# Mutating a nanobody against the ribosomal silencing factor RsfS

The target was RsfS from Porphyromonas: MTTSTTTHERTEALVHSIVEGLRAKKGHAITILDLHRLHDRPTDYMIIAESNSPTGISTLEESVREVVEEQAGERPIRVHKGSGEWIAMDYVDAMVHLFTPELRTFYHLEQMWEDADMTRLEDEA

The starting nanobody, numbered sequentially like the target, was: QVQLVESGGGLVQAGGSLRLSCAASGFTVEEAIGAWYRQAPGKEREWVAAIAGLLGITKYADSVKGRFTISRDNAKNTVYLQMNSLKPEDTAVYYCYVRGRGEYWGQGTQVTVSA

A model of the two together, with the target as the first chain:
Amino acid sequence: MTTSTTTHERTEALVHSIVEGLRAKKGHAITILDLHRLHDRPTDYMIIAESNSPTGISTLEESVREVVEEQAGERPIRVHKGSGEWIAMDYVDAMVHLFTPELRTFYHLEQMWEDADMTRLEDEA
Amino acid sequence: QVQLVESGGGLVQAGGSLRLSCAASGFTVEEAIGAWYRQAPGKEREWVAAIAGLLGITKYADSVKGRFTISRDNAKNTVYLQMNSLKPEDTAVYYCYVRGRGEYWGQGTQVTVSA
């Protein structure tokens, strides 16, 4: 444990761990929205990912929670599981949104936050 | 069929407050983006505020930050806009907007702020 890690470095490690959790259970279409340029931002990053079924989304949520706790020592302050087609996890400095592809298309969070800096990650085989 | 019914508009003096309501039927607001837009005469419709997703994340236009608060009541399937410290330039027709498994607009409610 290091006491010299900056808040920025800690948040970057958090985001990295989230992505690792998503990839460990075949999350795909992973998109990172960097909100630092926005006034009154709700968080520093939003990470959006898909799985094809509600069961797949639940598996992603569990993997993210486990990997992030193991690697970054973080736990989400809130987790909301709606109808099972959208799960949201709040890590304060980052927020995770897990969708089925259909609901992701309808909700289109990227459009709401189009003034954020977007990074789309390539899916792993 | 989806219906959005706005209410709460009216005439108010500058510095006053109004609370707009948007009651939805045929569509669940909890798993959607709820938003308010406004359109003054001769101007394009502009976004005012949004509340998004299961976490209820909010976002506001710069012109209303600190004065307006968007919220929702999932049990009543209703989105609200609390407008405080109203200014004459807030005068407009206010439209409720909801997006999720579809995109829907309300009919609009007039807000008039007198000097």

All structures and outcomes described here were computed, not measured, and remain unverified predictions.

## 1. Positions 32 and 57

The predicted outcome of A to I at position 32 and I to A at position 57 was a loss of binding. The binder's I57 had rested against target P42, M46, M95 and W113, while its A32 had only grazed target W86 and Y107. The mutant could not be placed reliably. Alanine may have left a hydrophobic patch uncovered, though either mutation could have been responsible. The starting nanobody remained the working design.

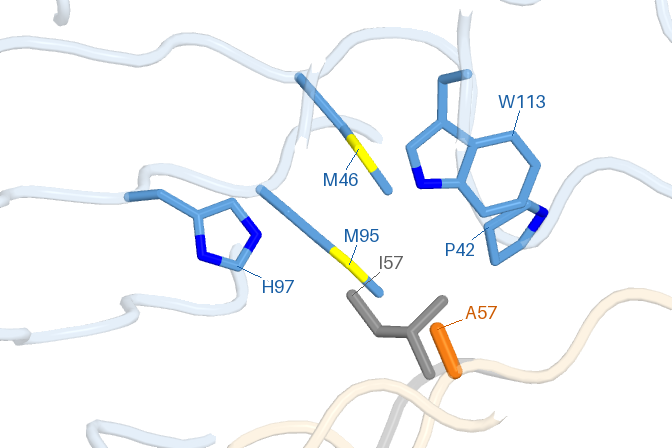
I to A at position 57, with the old side chain gray, the new one orange, and target P42, M46, M95 and W113 blue. The close-ups each come from a single predicted structure, whose polar contacts are dashed; only those that persist from model to model count as bonds in the text.

## 2. Positions 52 and 55

Predicted affinity improved with A to L at position 52 and L to F at position 55, both in CDR2. Leucine kept alanine's contact with target M112 and also reached L109. Phenylalanine lay against target R78, A88, M89 and D90, gaining M89 but giving up H80 and M95. Larger hydrophobic side chains probably filled the interface better, although the binder lost its contacts with target G82. Both mutations were kept.

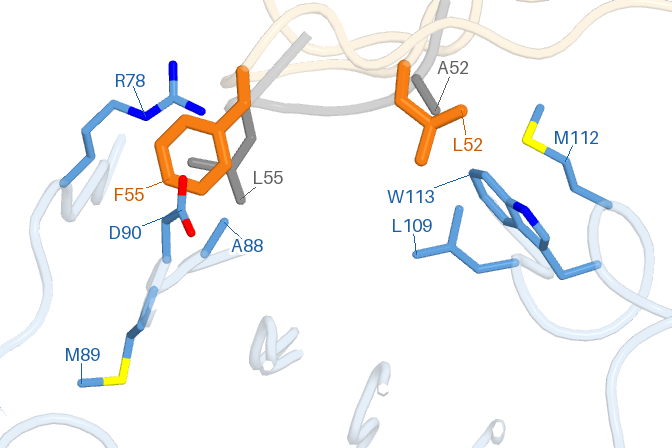
A to L at position 52 and L to F at position 55, with target R78, A88, D90, L109 and M112.

## 3. Positions 55 and 102

As a result of F to Y at position 55 and G to S at position 102, computed affinity fell sharply. No dependable complex emerged. Tyrosine's hydroxyl may have fitted poorly near target A88 and D90, or serine may have restricted CDR3, where glycine had made no lasting target contact. Neither was kept.

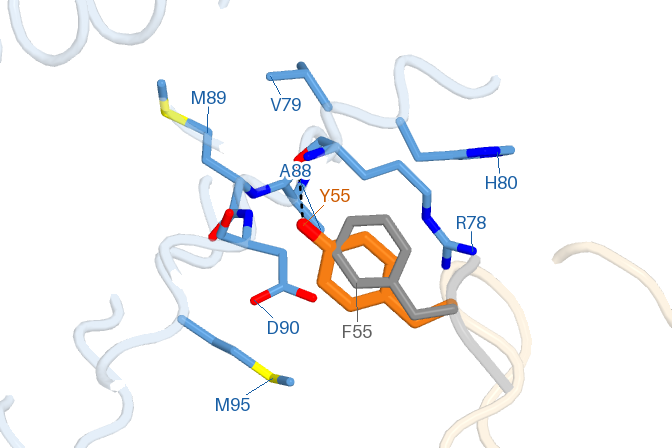
F to Y at position 55, with target R78, H80, A88 and D90.

## 4. Position 57

In this binder, I to H at position 57 greatly reduced predicted binding and was dropped. Isoleucine had nestled against target P42, M95 and W113. The mutant's placement was uncertain, but a flat, polar ring plausibly suited that greasy patch poorly.

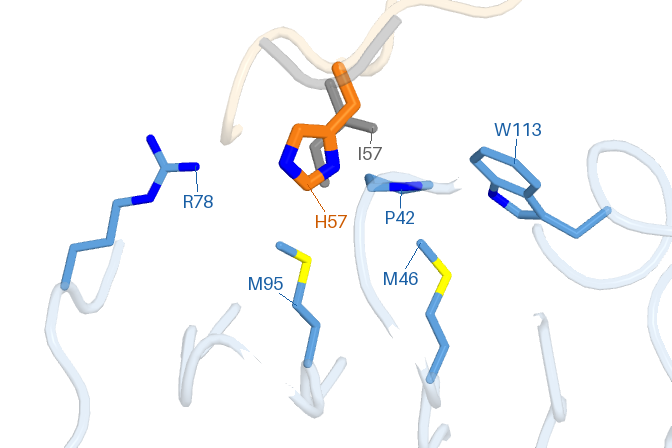
I to H at position 57, with target P42, M95 and W113.

## 5. Position 100

When G to E at position 100 was introduced, modelled binding declined. Glycine had only brushed target F106 and Y107. A charge beside those aromatic rings may have been costly, though there was no trustworthy structure to confirm it. Glycine stayed.

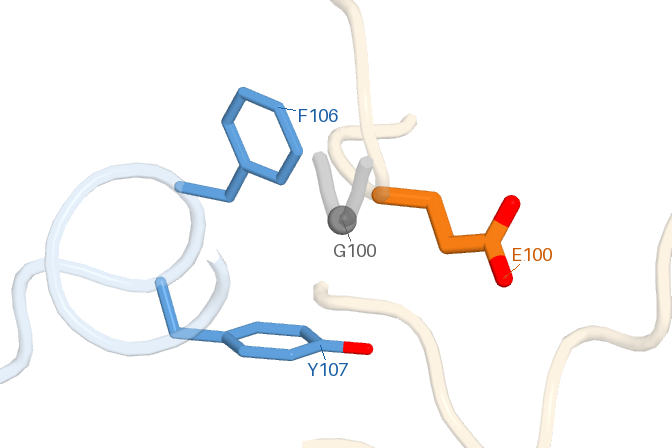
G to E at position 100, with target F106 and Y107.

## 6. Position 54

In the computed complex, the variant with L to I at position 54 bound more favorably than the working design. Isoleucine retained leucine's contacts with target H80 and A88 and added W86, while the binder's E31 gained a hydrogen bond to target H80. The two side chains are the same size, so branching closer to the backbone probably gave a better fit. The mutation was carried forward.

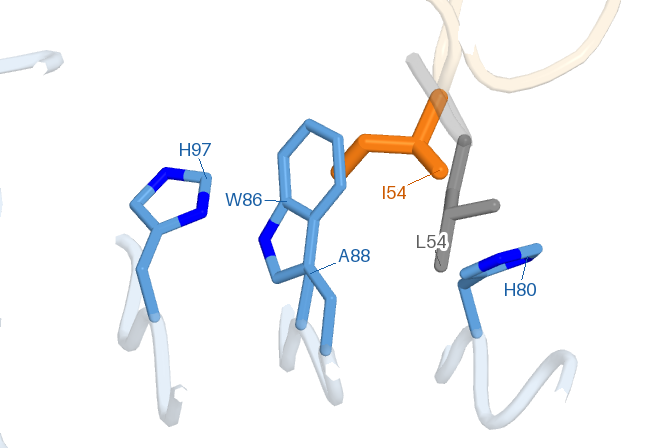
L to I at position 54, with target H80, W86 and A88.

## 7. Positions 55 and 57

The outcome of F to L at position 55 and I to T at position 57 was a large predicted loss of binding. Phenylalanine had covered target R78, V79, H80, A88 and D90, and isoleucine had met target P42, M95 and W113. The mutant had no convincing placement. Both mutations removed hydrophobic surface, a possible cause, and both were discarded.

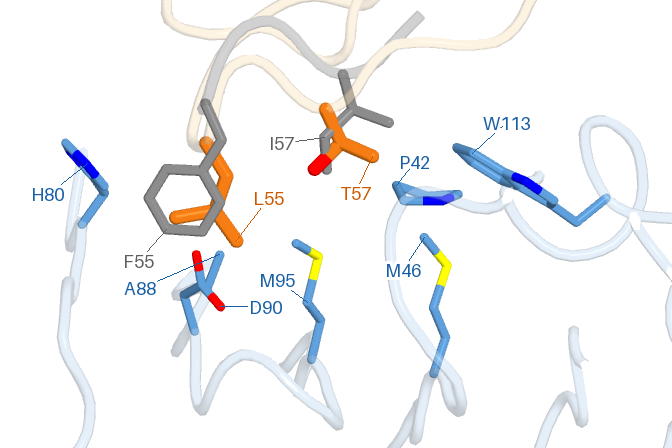
F to L at position 55 and I to T at position 57, with target P42, H80, A88, M95 and W113.

## 8. Positions 55 and 100

Predicted affinity was badly compromised by F to G at position 55 with G to Y at position 100. The pair took a ring off the target's strands and added one near its F106 and Y107. With the resulting geometry unclear, either lost packing or new crowding could have been the cause. The working design was unchanged.

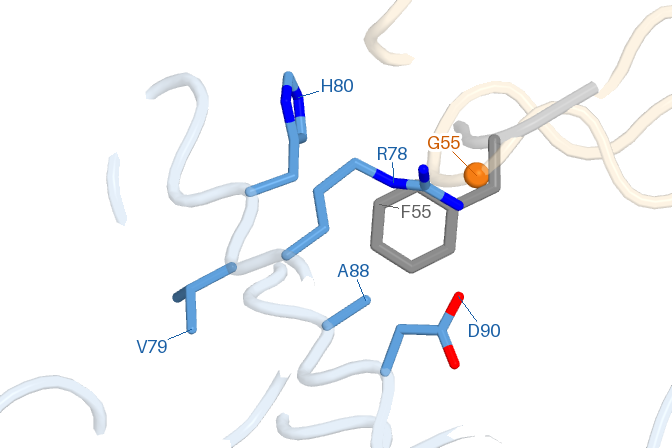
F to G at position 55, with target R78, V79, H80, A88 and D90.

## 9. Positions 52 and 54

With L to F at position 52 and I to F at position 54, computed affinity fell. The binder's F52 gained target H97 and M112 while losing W113. Its F54 kept target H80 but lost W86 and A88, and its E31 no longer hydrogen bonded to target H80. Two nearby rings may have been too bulky to settle together, and neither was adopted.

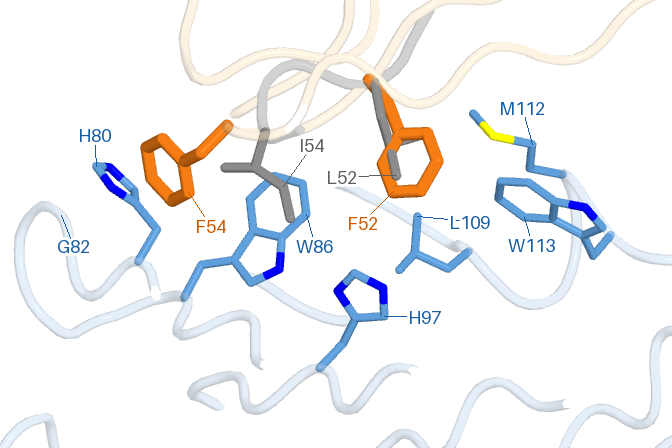
L to F at position 52 and I to F at position 54, with target H80, W86, H97, L109 and M112.

## 10. Positions 99 and 100

Together, R to K at position 99 and G to V at position 100 boosted predicted binding. Lysine kept arginine's packing and hydrogen bond with target F106, and exchanged a hydrogen bond to the Y107 backbone for packing against that residue. Valine, like glycine, only skimmed those rings. In CDR1, the binder's E30 gained contact with target H80, and its E31 with target W86, although its L52 lost target L109. The benefit may therefore have come from a small resettling of the interface. Both mutations joined the working design.

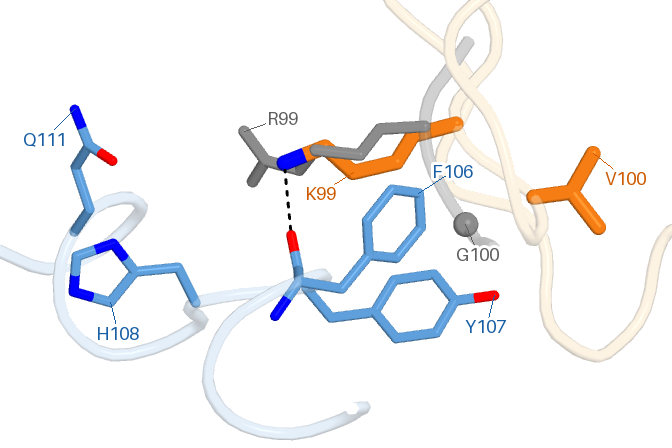
R to K at position 99 and G to V at position 100, with target F106, Y107 and Q111.

## 11. Position 33

When I to V at position 33 was introduced, predicted binding held about steady. Both side chains leaned on target Y107, suggesting that isoleucine's extra carbon added little. The binder's L52 traded target W86 for M112 and W113. The working design retained isoleucine.

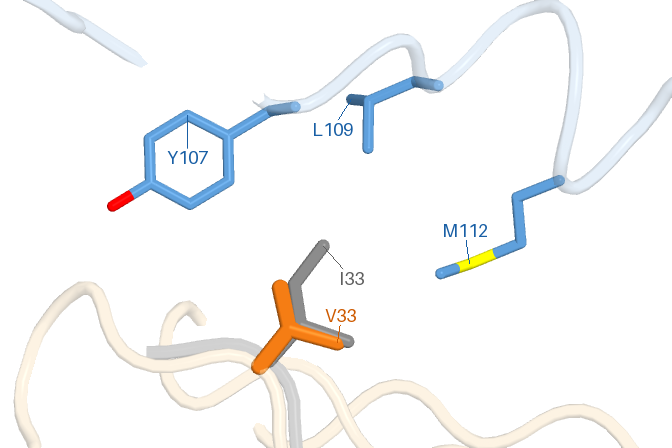
I to V at position 33, with target Y107, L109 and M112.

## 12. Positions 33 and 55

In the model, the variant with I to L at position 33 and F to L at position 55 bound far less favorably and was set aside. The binder's L33 kept target Y107 and added M112. Its L55 gained target M95 and a backbone hydrogen bond to R78, but lost V79 and H80. The binder's E31 also let go of target H80 and W86. Losses around H80 may have outweighed the new contacts.

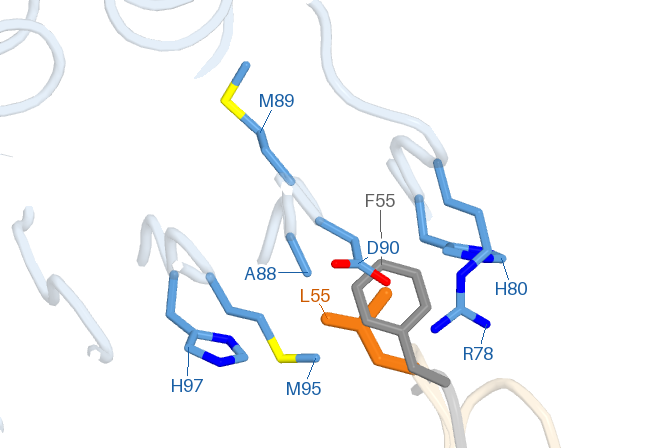
F to L at position 55, with target R78, H80, A88, D90 and M95.

## 13. Position 55

The outcome of F to G at position 55, this time alone, was a steep loss of predicted binding. Where the ring had spread across the target's strands, glycine scarcely reached R78, H80 and M95. The binder's E31 again lost target H80 and W86, so the ring probably both supplied packing and helped seat the neighboring loop. Phenylalanine stayed.

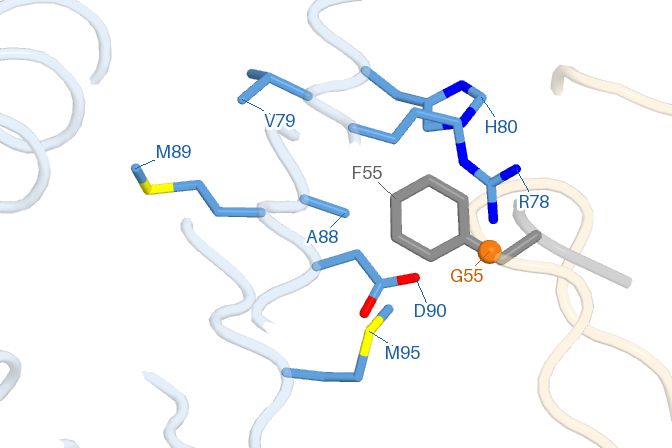
F to G at position 55, with target R78, H80, A88, D90 and M95.

## 14. Position 101

Expected affinity was severely compromised by R to I at position 101. Arginine had formed a salt bridge with target E85 and lain against L103, whereas isoleucine merely grazed target F106. This site appeared to need both reach and positive charge, and arginine was retained.

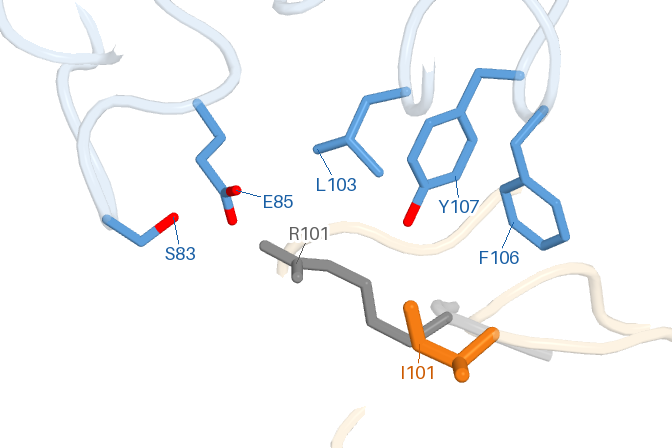
R to I at position 101, with target E85, L103 and F106.

## 15. Positions 52 and 54

As a result of L to F at position 52 and I to L at position 54, much predicted affinity was lost. The binder's L52 had touched target W86, and its I54 both H80 and W86. No reliable complex was obtained, so contacts could not explain the drop. Neither mutation was kept.

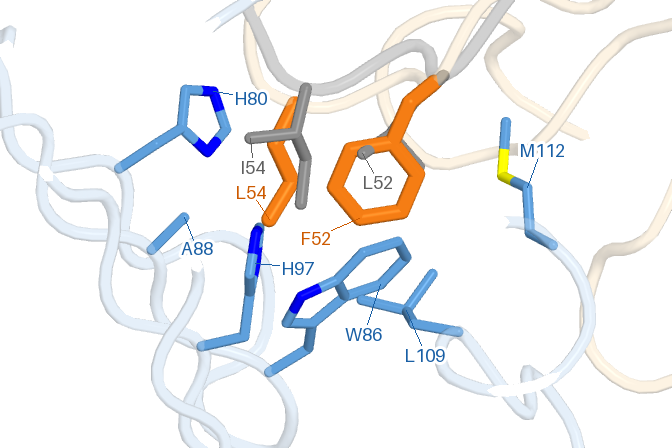
L to F at position 52 and I to L at position 54, with target H80, W86, L109 and M112.

## 16. Position 54

On its own, I to L at position 54 sharply reduced modelled binding and was rejected. Leucine still met target H80 and W86 and even added A88. However, the binder's E30 and E31 both lost target H80, including the hydrogen bond gained in round 6. Isoleucine's shape thus seemed to matter through its effect on CDR1.

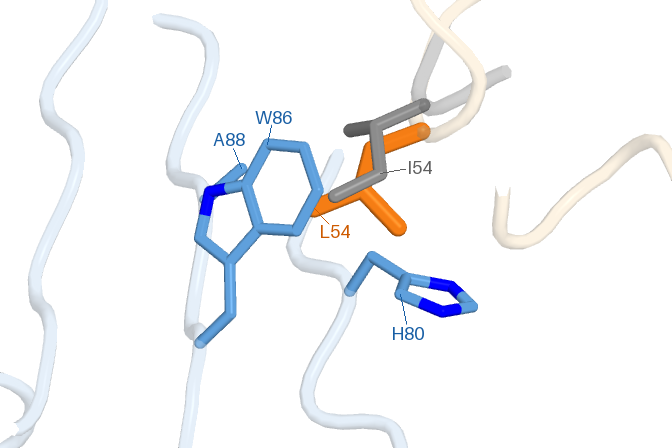
I to L at position 54, with target H80, W86 and A88.

## What RsfS wants from a binder

The best design combined the mutations from rounds 2, 6 and 10, and was predicted to bind far better than the start, with a confidently modelled interface: QVQLVESGGGLVQAGGSLRLSCAASGFTVEEAIGAWYRQAPGKEREWVAAILGIFGITKYADSVKGRFTISRDNAKNTVYLQMNSLKPEDTAVYYCYVKVRGEYWGQGTQVTVSA

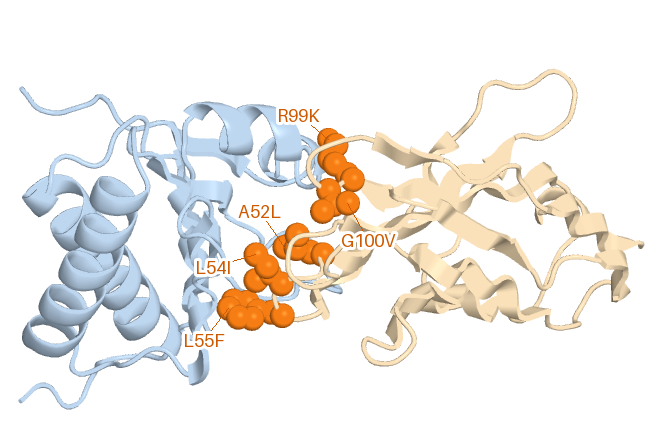
The final complex, with the target pale blue, the binder pale orange, and side chains that differ from the start as orange spheres.

The predictions favored a hydrophobic CDR2: phenylalanine at 55 across the target's strands, isoleucine at 57 against target P42, M95 and W113, and isoleucine at 54 beside target H80 and W86. Leucine at 52 belonged to this set, though its effect was never isolated. In CDR1, isoleucine or valine at 33 suited target Y107, and a hydrogen bond from binder E31 to target H80 accompanied the best designs.

Around that core, the predictions favored arginine at 101 facing target E85, and lysine at 99 paired with valine at 100 near target F106 and Y107. The binder's K59 and K65 formed salt bridges with target D115 and D40, respectively, but were never varied.

The predictions argued against leucine at 54, glycine at 55, histidine at 57, glutamate at 100 and isoleucine at 101. Phenylalanine at 52 or 54, leucine or tyrosine at 55, and smaller residues at 57 also fared poorly, but were tried only in pairs, so those warnings are less certain.